The target is a four helix bundle protein from Eubacteriales, and the sequence shown may be one domain of it.

Target sequence: MEYVQDVNDDMLVLESREDYLDNVKHYMNLKVWQKSHQLAINMYKLTNKFPPDERYGMTNQIRRAVASIPTNIAEGHGRNSFGDFKRFISISIGSANEVEYLLLLSKDLGYINQESYEMLSKDLLIVLKMLQALKRAIEAKCNQNRL

The binder is an 84-residue minibinder of three helices, and the run began from this design: MTDKTMEEQFEEYLDLREEAAEILKDPDDPLRQEVKNDLAELHFAIAVVNYPDSTEEEKEDAAEFMEELKEEIKEKFREARERR

Predicted structure:
């Protein structure tokens, strides 16, 4: 017998596909999602200019990390528990910290100029501050519900 | 690029995520992080295709990327099955 319920993160998705699909557009209204989504687009475009030798190095690493930010906001937003939401927001924060380092490294390697680095770093900091504020708000709600 | 709706695109994402469940739940699976990353990028590409502010060029690039990612994920599923 197959254990459909073995992965708690997937239980609502498996049992409520229509609910998941009905709510998918709601995360696109979140300001933190919109800013992180635009940051990801900008970083994908920026990394098109990186040396071809970086395809499986810096280019791949930045793209994976920056795409993870809005994706985990969206996944957490669709969850029914604040604990799950907090876990996904923590993943987004970790990905944002990785992007911060890789952006600095890209500048130091000469792949992006100082002006692009400063602009993207400013946008990334805004996203990181919004994620940290959201995480604190979720934590406050989790503490209120503990017994 | 297809004429698939946003709903149909996310249904495909959900199908792949369900198939990935055994890989994703095992913290020691060597493909776990790569599959998580590919699924995150697939989700992002679907969002680009469907977000109203995306340009036509961005939508076209994302649609091509979606197809590439789906194939990469399926290849990793074959690798995982062969390890058993």
């Amino acid at each position: 017998m197959e254990y459909v319920q073995d992965v708690n993160d997937d239980m609502l998705v498996l049992e409520s596909r229509e609910d998941y699909l009905d709510n998918v557009k709601h995360y696109m209204n979140l300001k933190v999602w919109q800013k992180s989504h635009q940051l990801a687009i900008n970083m994908y475009k920026l990394t098109n200019k990186f040396p071809p030798d970086e395809r499986y190095g810096m280019t791949n690493q930045i793209r994976r990390a920056v795409a993870s930010i809005p994706t985990n906001i969206a996944e957490g937003h669709g969850r029914n528990s604040f604990g799950d939401f907090k876990r996904f927001i923590s993943i987004s924060i970790g990905s944002a910290n990785e992007v911060e380092y890789l952006l600095l490294l890209s500048k130091d390697l000469g792949y992006i100029n100082q002006e692009s680095y400063e602009m993207l770093s400013k946008d990334l900091l805004i996203v990181l501050k919004m994620l940290q504020a959201l995480k604190r708000a979720i934590e406050a709600k989790c503490n209120q519900n503990r017994l | 690029m297809t004429d698939k709706t946003m709903e149909e695109q996310f249904e495909e994402y959900l199908d792949l995520r369900e198939e990935a469940a055994e890989i994703l739940k095992d913290p020691d699976d060597p493909l776990r992080q790569e599959v998580k990353n590919d699924l995150a990028e697939l989700h992002f590409a679907i969002a680009v295709v469907n977000y109203p502010d995306s340009t036509e060029e961005e939508k076209e690039d994302a649609a091509e990327f979606m197809e590439e990612l789906k194939e990469e994920i399926k290849e990793k599923f074959r690798e995982a099955r062969e390890r058993r």

All structures here are computed models, and every gain or loss in binding is a prediction, not a measurement.

The first mutant carried Asn37Asp, in helix 2 of the binder. Asn37 packed against the target's Arg64 without any charge pairing. The mutation is predicted to strengthen binding, and the mutant became the new reference. Asp37 kept the packing on Arg64 and added a salt bridge to it. The likely reason is simple: a negative side chain suits a positively charged neighbor better than a neutral one does.

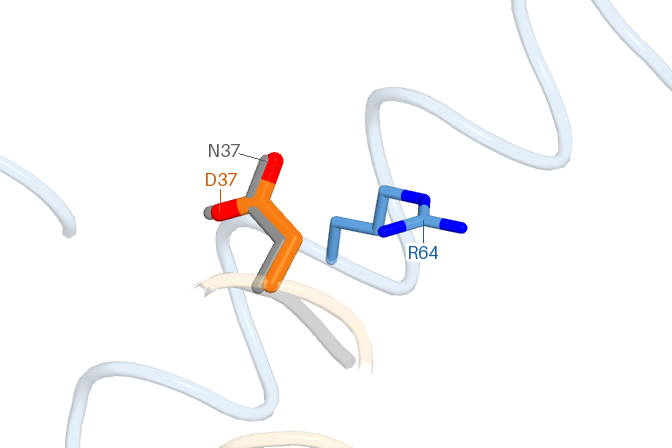
Close-up of Asn37Asp, with the old side chain in gray, the new one in orange and the target's Arg64 in blue. Each close-up shows one of several predicted models, with close polar atoms joined by dashes; the description keeps to bonds found in a majority of the models.

Next came Glu18Arg, in helix 1. Glu18 formed a salt bridge with the target's Arg17. The mutant was inferior to the reference by the score, so the reference stayed as it was. Arg18 held no lasting contact with the target, and the binder's Tyr51, in the loop after helix 2, lost its packing on Met28. Replacing a negative charge with a positive one beside Arg17 probably turned attraction into repulsion.

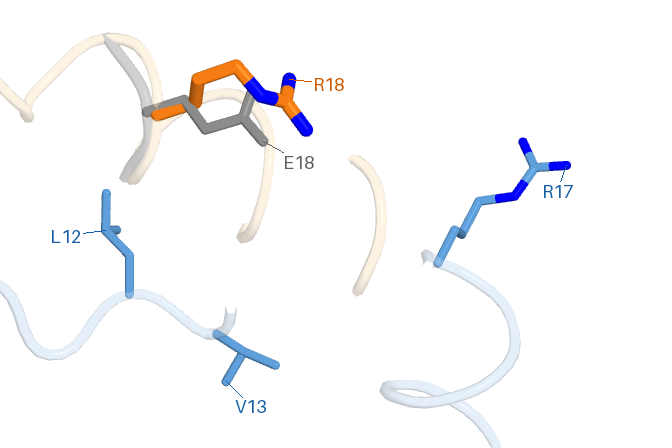
Close-up of Glu18Arg, with the target's Leu12, Val13 and Arg17.

Met6Leu lay near the start of helix 1, where Met6 packed on the target's Val24 and Lys25. Predicted affinity decreased, and the mutation was not kept. Leu6 still packed on Val24 but no longer on Lys25, and Tyr51 again lost Met28. Both side chains are hydrophobic, so the difference may lie in shape: methionine is longer and more flexible, and may cover more of this surface.

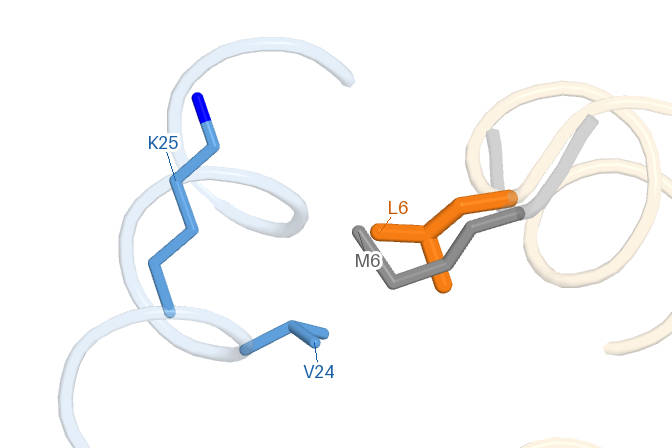
Close-up of Met6Leu, with the target's Val24 and Lys25.

Ala47Ser changed a small residue in helix 2 that packed on the target's Trp33. The mutant was superior by the score and became the new reference. Ser47 still packed on Trp33 and gained a hydrogen bond to the target's Tyr27. Nearby, the binder's His43 exchanged a hydrogen bond to Tyr20 for one to Glu75, while the binder's Tyr13 lost its own bond to Glu75. The added hydroxyl, which costs little space, plausibly explains the gain.

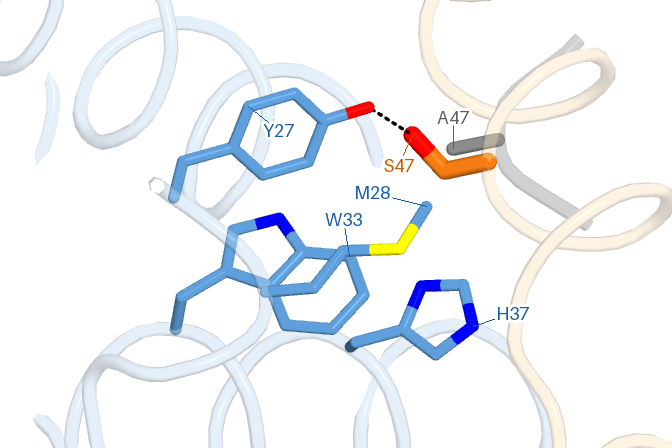
Close-up of Ala47Ser, with the target's Tyr27, Met28, Trp33 and His37.

One helical turn further on, Val48Tyr replaced a side chain that packed on the target's His37 and Ile41. This mutation is predicted to weaken binding greatly, and the reference was retained. Tyr48 packed on the same two residues. Elsewhere Glu7 gained a salt bridge with Lys25 and Tyr13 a hydrogen bond to Glu75, while His43 lost its bond to Glu75 and Tyr51 its packing on Met28. These mixed changes don't account for so large a drop; the bulk of tyrosine may be a poor fit here, but that is only a guess.

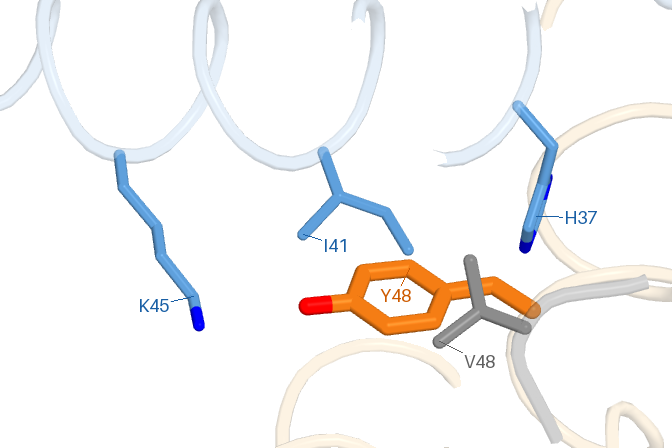
Close-up of Val48Tyr, with the target's His37, Ile41 and Lys45.

Phe44Leu altered the middle of helix 2. Phe44 packed on five target residues: His37, Ala40, Ile41, Tyr44 and Ala67. Predicted affinity fell sharply, and the mutant was set aside. Leu44 kept Ala40, Tyr44 and Ala67 but lost His37 and Ile41, and His43 lost its hydrogen bond to Glu75. Leucine is hydrophobic too, but it is smaller and lacks the aromatic ring, so it probably fills this site less completely.

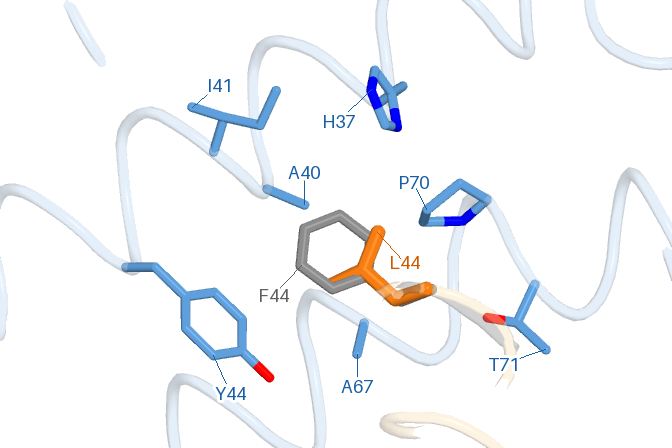
Close-up of Phe44Leu, with the target's His37, Ala40, Ile41, Tyr44, Ala67, Pro70 and Thr71.

In helix 3, Glu58Met removed a side chain that packed on the target's Lys45 and formed a salt bridge with it. The mutant scored below the reference, which remained in place. Met58 packed on Lys45 and also on Ile41, but the salt bridge was gone, and Val48 lost its own packing on Ile41. Tyr13 gained a hydrogen bond to Glu75. The extra hydrophobic contact apparently did not make up for the lost charge pairing.

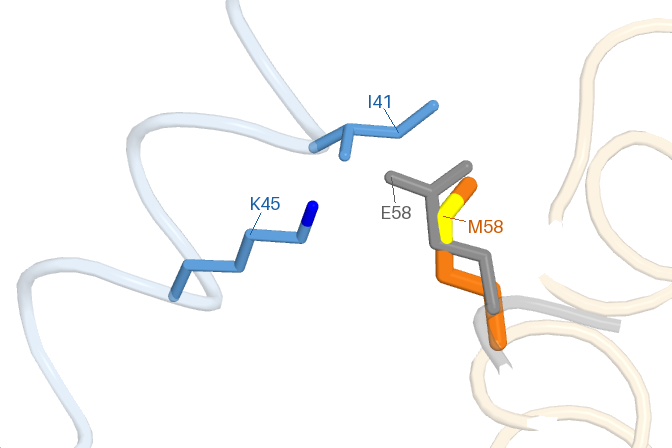
Close-up of Glu58Met, with the target's Ile41 and Lys45.

Glu18Val + Phe65Val joined a mutation in helix 1 to one in helix 3. Glu18 held its salt bridge with the target's Arg17, and Phe65 packed on the target's Tyr44. Together they are predicted to weaken binding, and neither was adopted. Val18 packed on the target's Leu14 but could not pair with Arg17, while Val65 had no stable contact. Ser47 also lost both its hydrogen bond to Tyr27 and its packing on Trp33. The missing charge at position 18 is a plausible contributor, but the two effects cannot be separated.

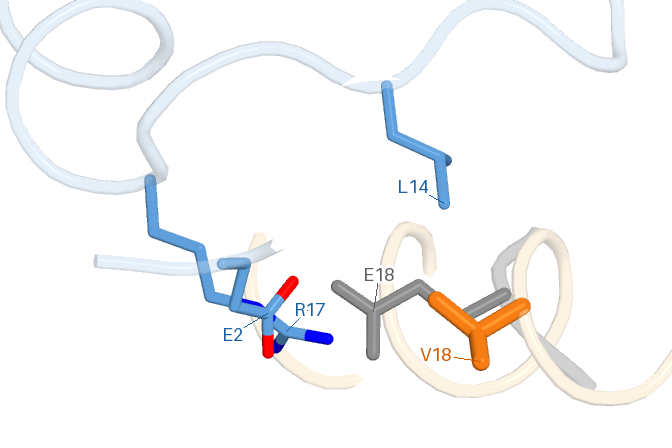
Close-up of Glu18Val, with the target's Glu2, Leu14 and Arg17.

Glu11Arg + Asp15Glu changed two acidic positions in helix 1, both facing the target's Arg17. The backbone of residue 11 made a hydrogen bond to Arg17, and the side chain of Asp15 formed a salt bridge with it. The double mutant was far inferior by the score, and the reference stood. Arg11 put a second positive charge close to Arg17, and Glu15 made no lasting contact, although it kept the negative charge. Ser47 lost its hydrogen bond to Tyr27 as well. Repulsion at position 11 probably contributed, but the share of each mutation is unknown.

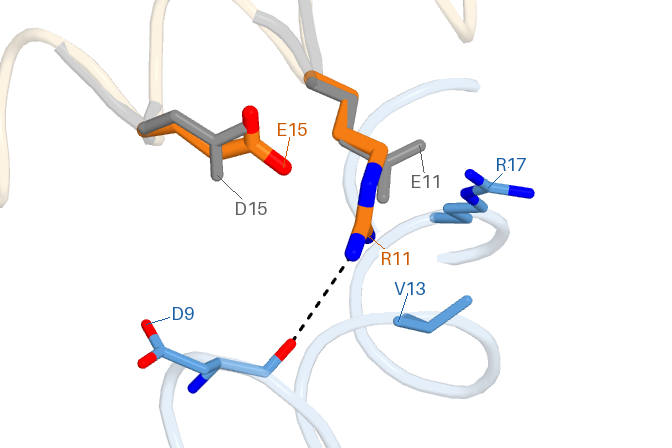
Close-up of Glu11Arg and Asp15Glu, with the old binder laid onto the new pose and the target's Asp9, Val13 and Arg17.

Arg17Gln concerned the binder's own Arg17, also in helix 1. It formed salt bridges with the target's Glu15 and Glu75, despite lying close to the positively charged Arg79. Predicted affinity decreased, and the arginine was retained. Gln17 made only marginal contact with Glu75, and Ser47 lost its hydrogen bond to Tyr27. New contacts appeared elsewhere, including Phe10 on Leu21, without rescuing the score. Glutamine is polar but uncharged, so it could not replace either salt bridge.

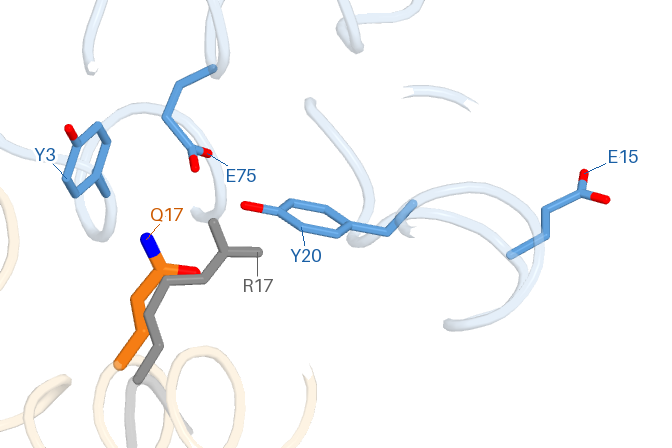
Close-up of Arg17Gln, with the target's Tyr3, Glu15, Tyr20 and Glu75.

Pro27Glu + Phe65Arg paired a loop position that had no stable contact with the target and the helix 3 residue that packed on Tyr44. This mutant was superior by the score and became the new reference. Neither Glu27 nor Arg65 settled into contact with the target. The gains lay elsewhere: the binder's Arg17 made a hydrogen bond to the backbone of Met11 and packed on Leu12, and Glu18 packed on Leu14. How the mutations led to these changes is unclear, and the credit cannot be divided between them.

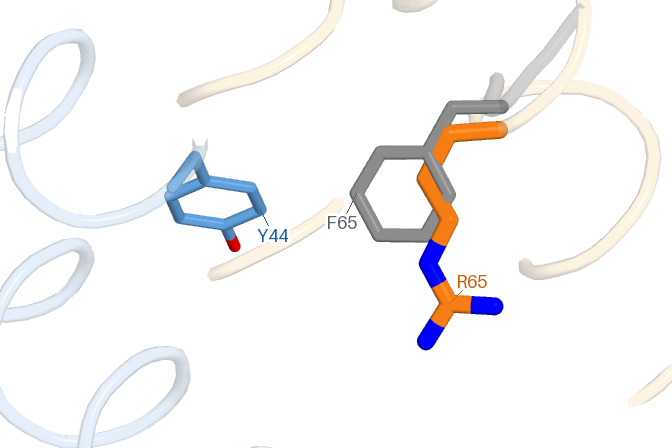
Close-up of Phe65Arg, with the target's Tyr44.

Tyr13Trp exchanged one aromatic residue in helix 1 for a larger one. In the current reference, Tyr13 packed on the target's Tyr20. The mutation is predicted to weaken binding, and it was not carried forward. Trp13 still packed on Tyr20 and added Met11, but the binder's Arg17 lost its salt bridge with Glu15. The larger ring system may have disturbed that neighboring charge pair, at a cost greater than the new packing was worth.

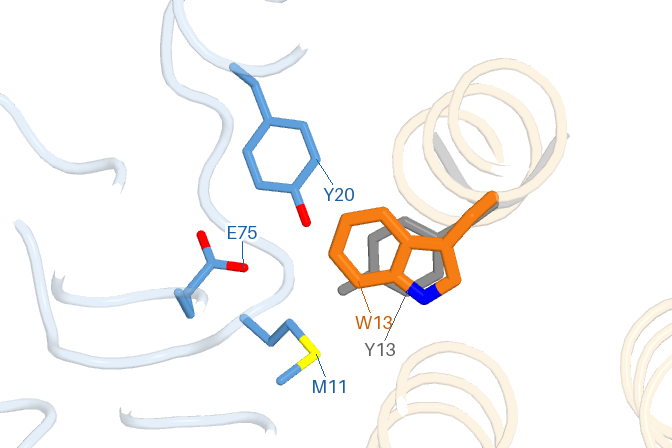
Close-up of Tyr13Trp, with the target's Met11, Tyr20 and Glu75.

Ala21Met + Glu41Val combined positions in helices 1 and 2. Ala21 only grazed the target's Leu12, whereas Glu41 packed on Tyr44 and formed a hydrogen bond to it. Predicted affinity dropped steeply, and the reference was unchanged. The binder moved to a different placement on the target, in which Met21 packed on Asp9 and Val41 had no stable contact. Arg17 lost its contacts with Met11 and Leu12 and its salt bridge with Glu15. Valine cannot form the side-chain hydrogen bond that Glu41 made, but with the whole pose altered, neither mutation can be singled out.

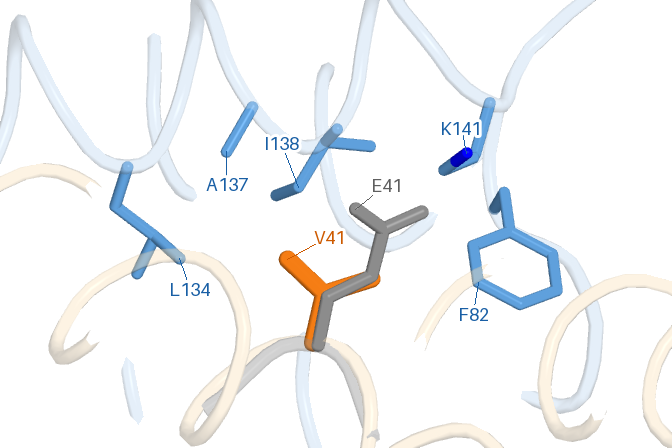
Close-up of Glu41Val, with the old binder laid onto the new pose and the target's Phe82, Leu134, Ala137, Ile138 and Lys141.

Glu7Ser touched the outer part of helix 1, where Glu7 packed on the target's Leu21. Predicted binding was essentially unchanged, and the reference kept its glutamate. Ser7 had only a faint contact with Leu21, as might be expected of a shorter side chain. That packing therefore seems to contribute little.

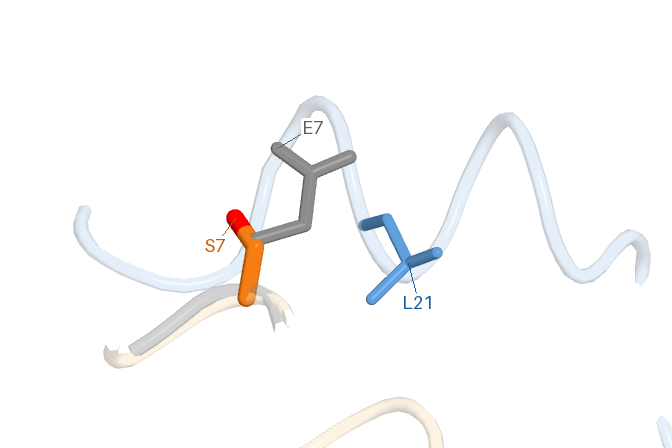
Close-up of Glu7Ser, with the target's Leu21.

Phe10Leu + His43Ala trimmed two neighboring parts of the interface. Phe10, in helix 1, packed on the target's Tyr20 and Val24; His43, in helix 2, made a hydrogen bond to Tyr20 and packed on Tyr27 and Thr71. The pair is predicted to weaken binding greatly, and both original residues stayed. Leu10 packed on Leu21 instead, and Ala43 made only slight contact with Thr71. The binder's Arg17 also lost its salt bridge with Glu15. Losing two rings and a hydrogen bond is a reasonable explanation, though the two mutations were never tested apart.

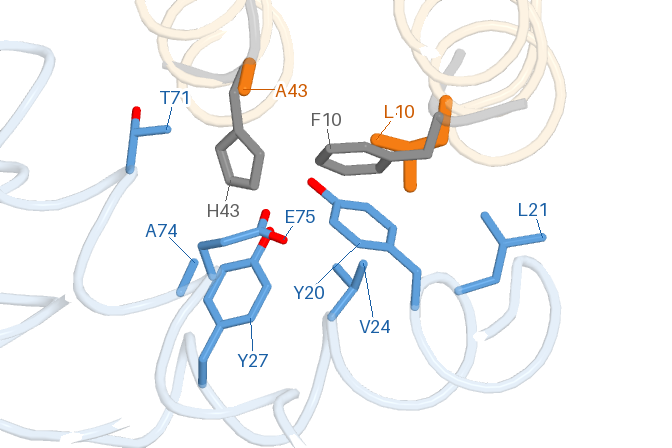
Close-up of Phe10Leu and His43Ala, with the target's Tyr20, Leu21, Val24, Tyr27, Thr71, Ala74 and Glu75.

Phe44Arg returned to the middle of helix 2, where Phe44 still packed on His37, Ala40, Ile41, Tyr44 and Ala67. The mutant was far inferior by the score, and the phenylalanine remained. Arg44 packed on Tyr44 and Ala67 and formed a hydrogen bond to Tyr44, but lost His37, Ala40 and Ile41. A charged side chain is probably a poor substitute for a ring in this largely hydrophobic site.

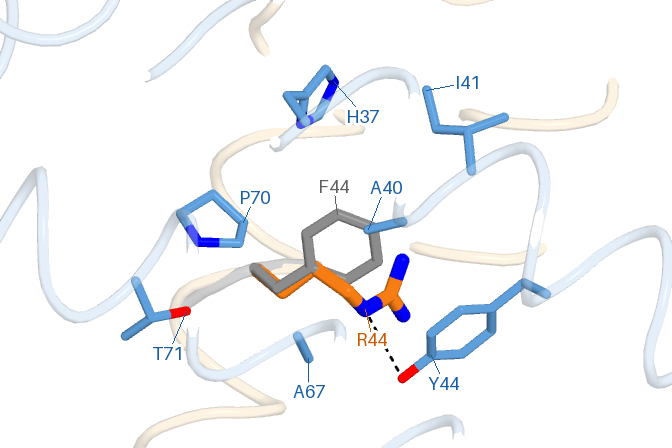
Close-up of Phe44Arg, with the target's His37, Ala40, Ile41, Tyr44, Ala67, Pro70 and Thr71.

The best design of the run was thus the Pro27Glu + Phe65Arg mutant, which also carried Asn37Asp and Ala47Ser. It is predicted to bind far more strongly than the starting design.

Final design: MTDKTMEEQFEEYLDLREEAAEILKDEDDPLRQEVKDDLAELHFAISVVNYPDSTEEEKEDAAERMEELKEEIKEKFREARERR

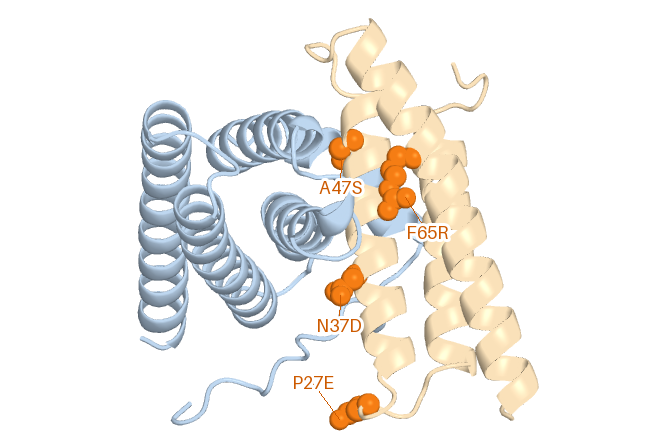
The whole final complex, with the target in pale blue, the binder in pale orange and the side chains that differ from the start as orange spheres.

Taken together, the predictions favor a binder that presents a hydrophobic center surrounded by matched charges. At position 44 they favor phenylalanine, since both leucine and arginine gave up much of its packing and scored far worse. Valine is preferred to tyrosine at 48, methionine to leucine at 6, and tyrosine to tryptophan at 13, so added bulk or a merely similar side chain is no safe substitute. Serine at 47 suits the site beside Tyr27 and Trp33. Phe10 and His43 appear worth keeping, although they were only tested together.

Around that center, the target's Arg17, Lys45 and Arg64 call for negative partners: Glu18, Glu58 and Asp37. Asp15 also pairs with Arg17, but its own importance was not isolated. The binder's Arg17 should stay positive to meet Glu15 and Glu75. What to avoid is positive charge facing the target's Arg17, and trading a salt bridge for hydrophobic contact. Glu41 is probably best left alone, with the doubt that comes from a paired test. Position 7 looks tolerant, and Phe65 can evidently be replaced by arginine alongside Pro27Glu, even though the contacts do not show why that combination helped.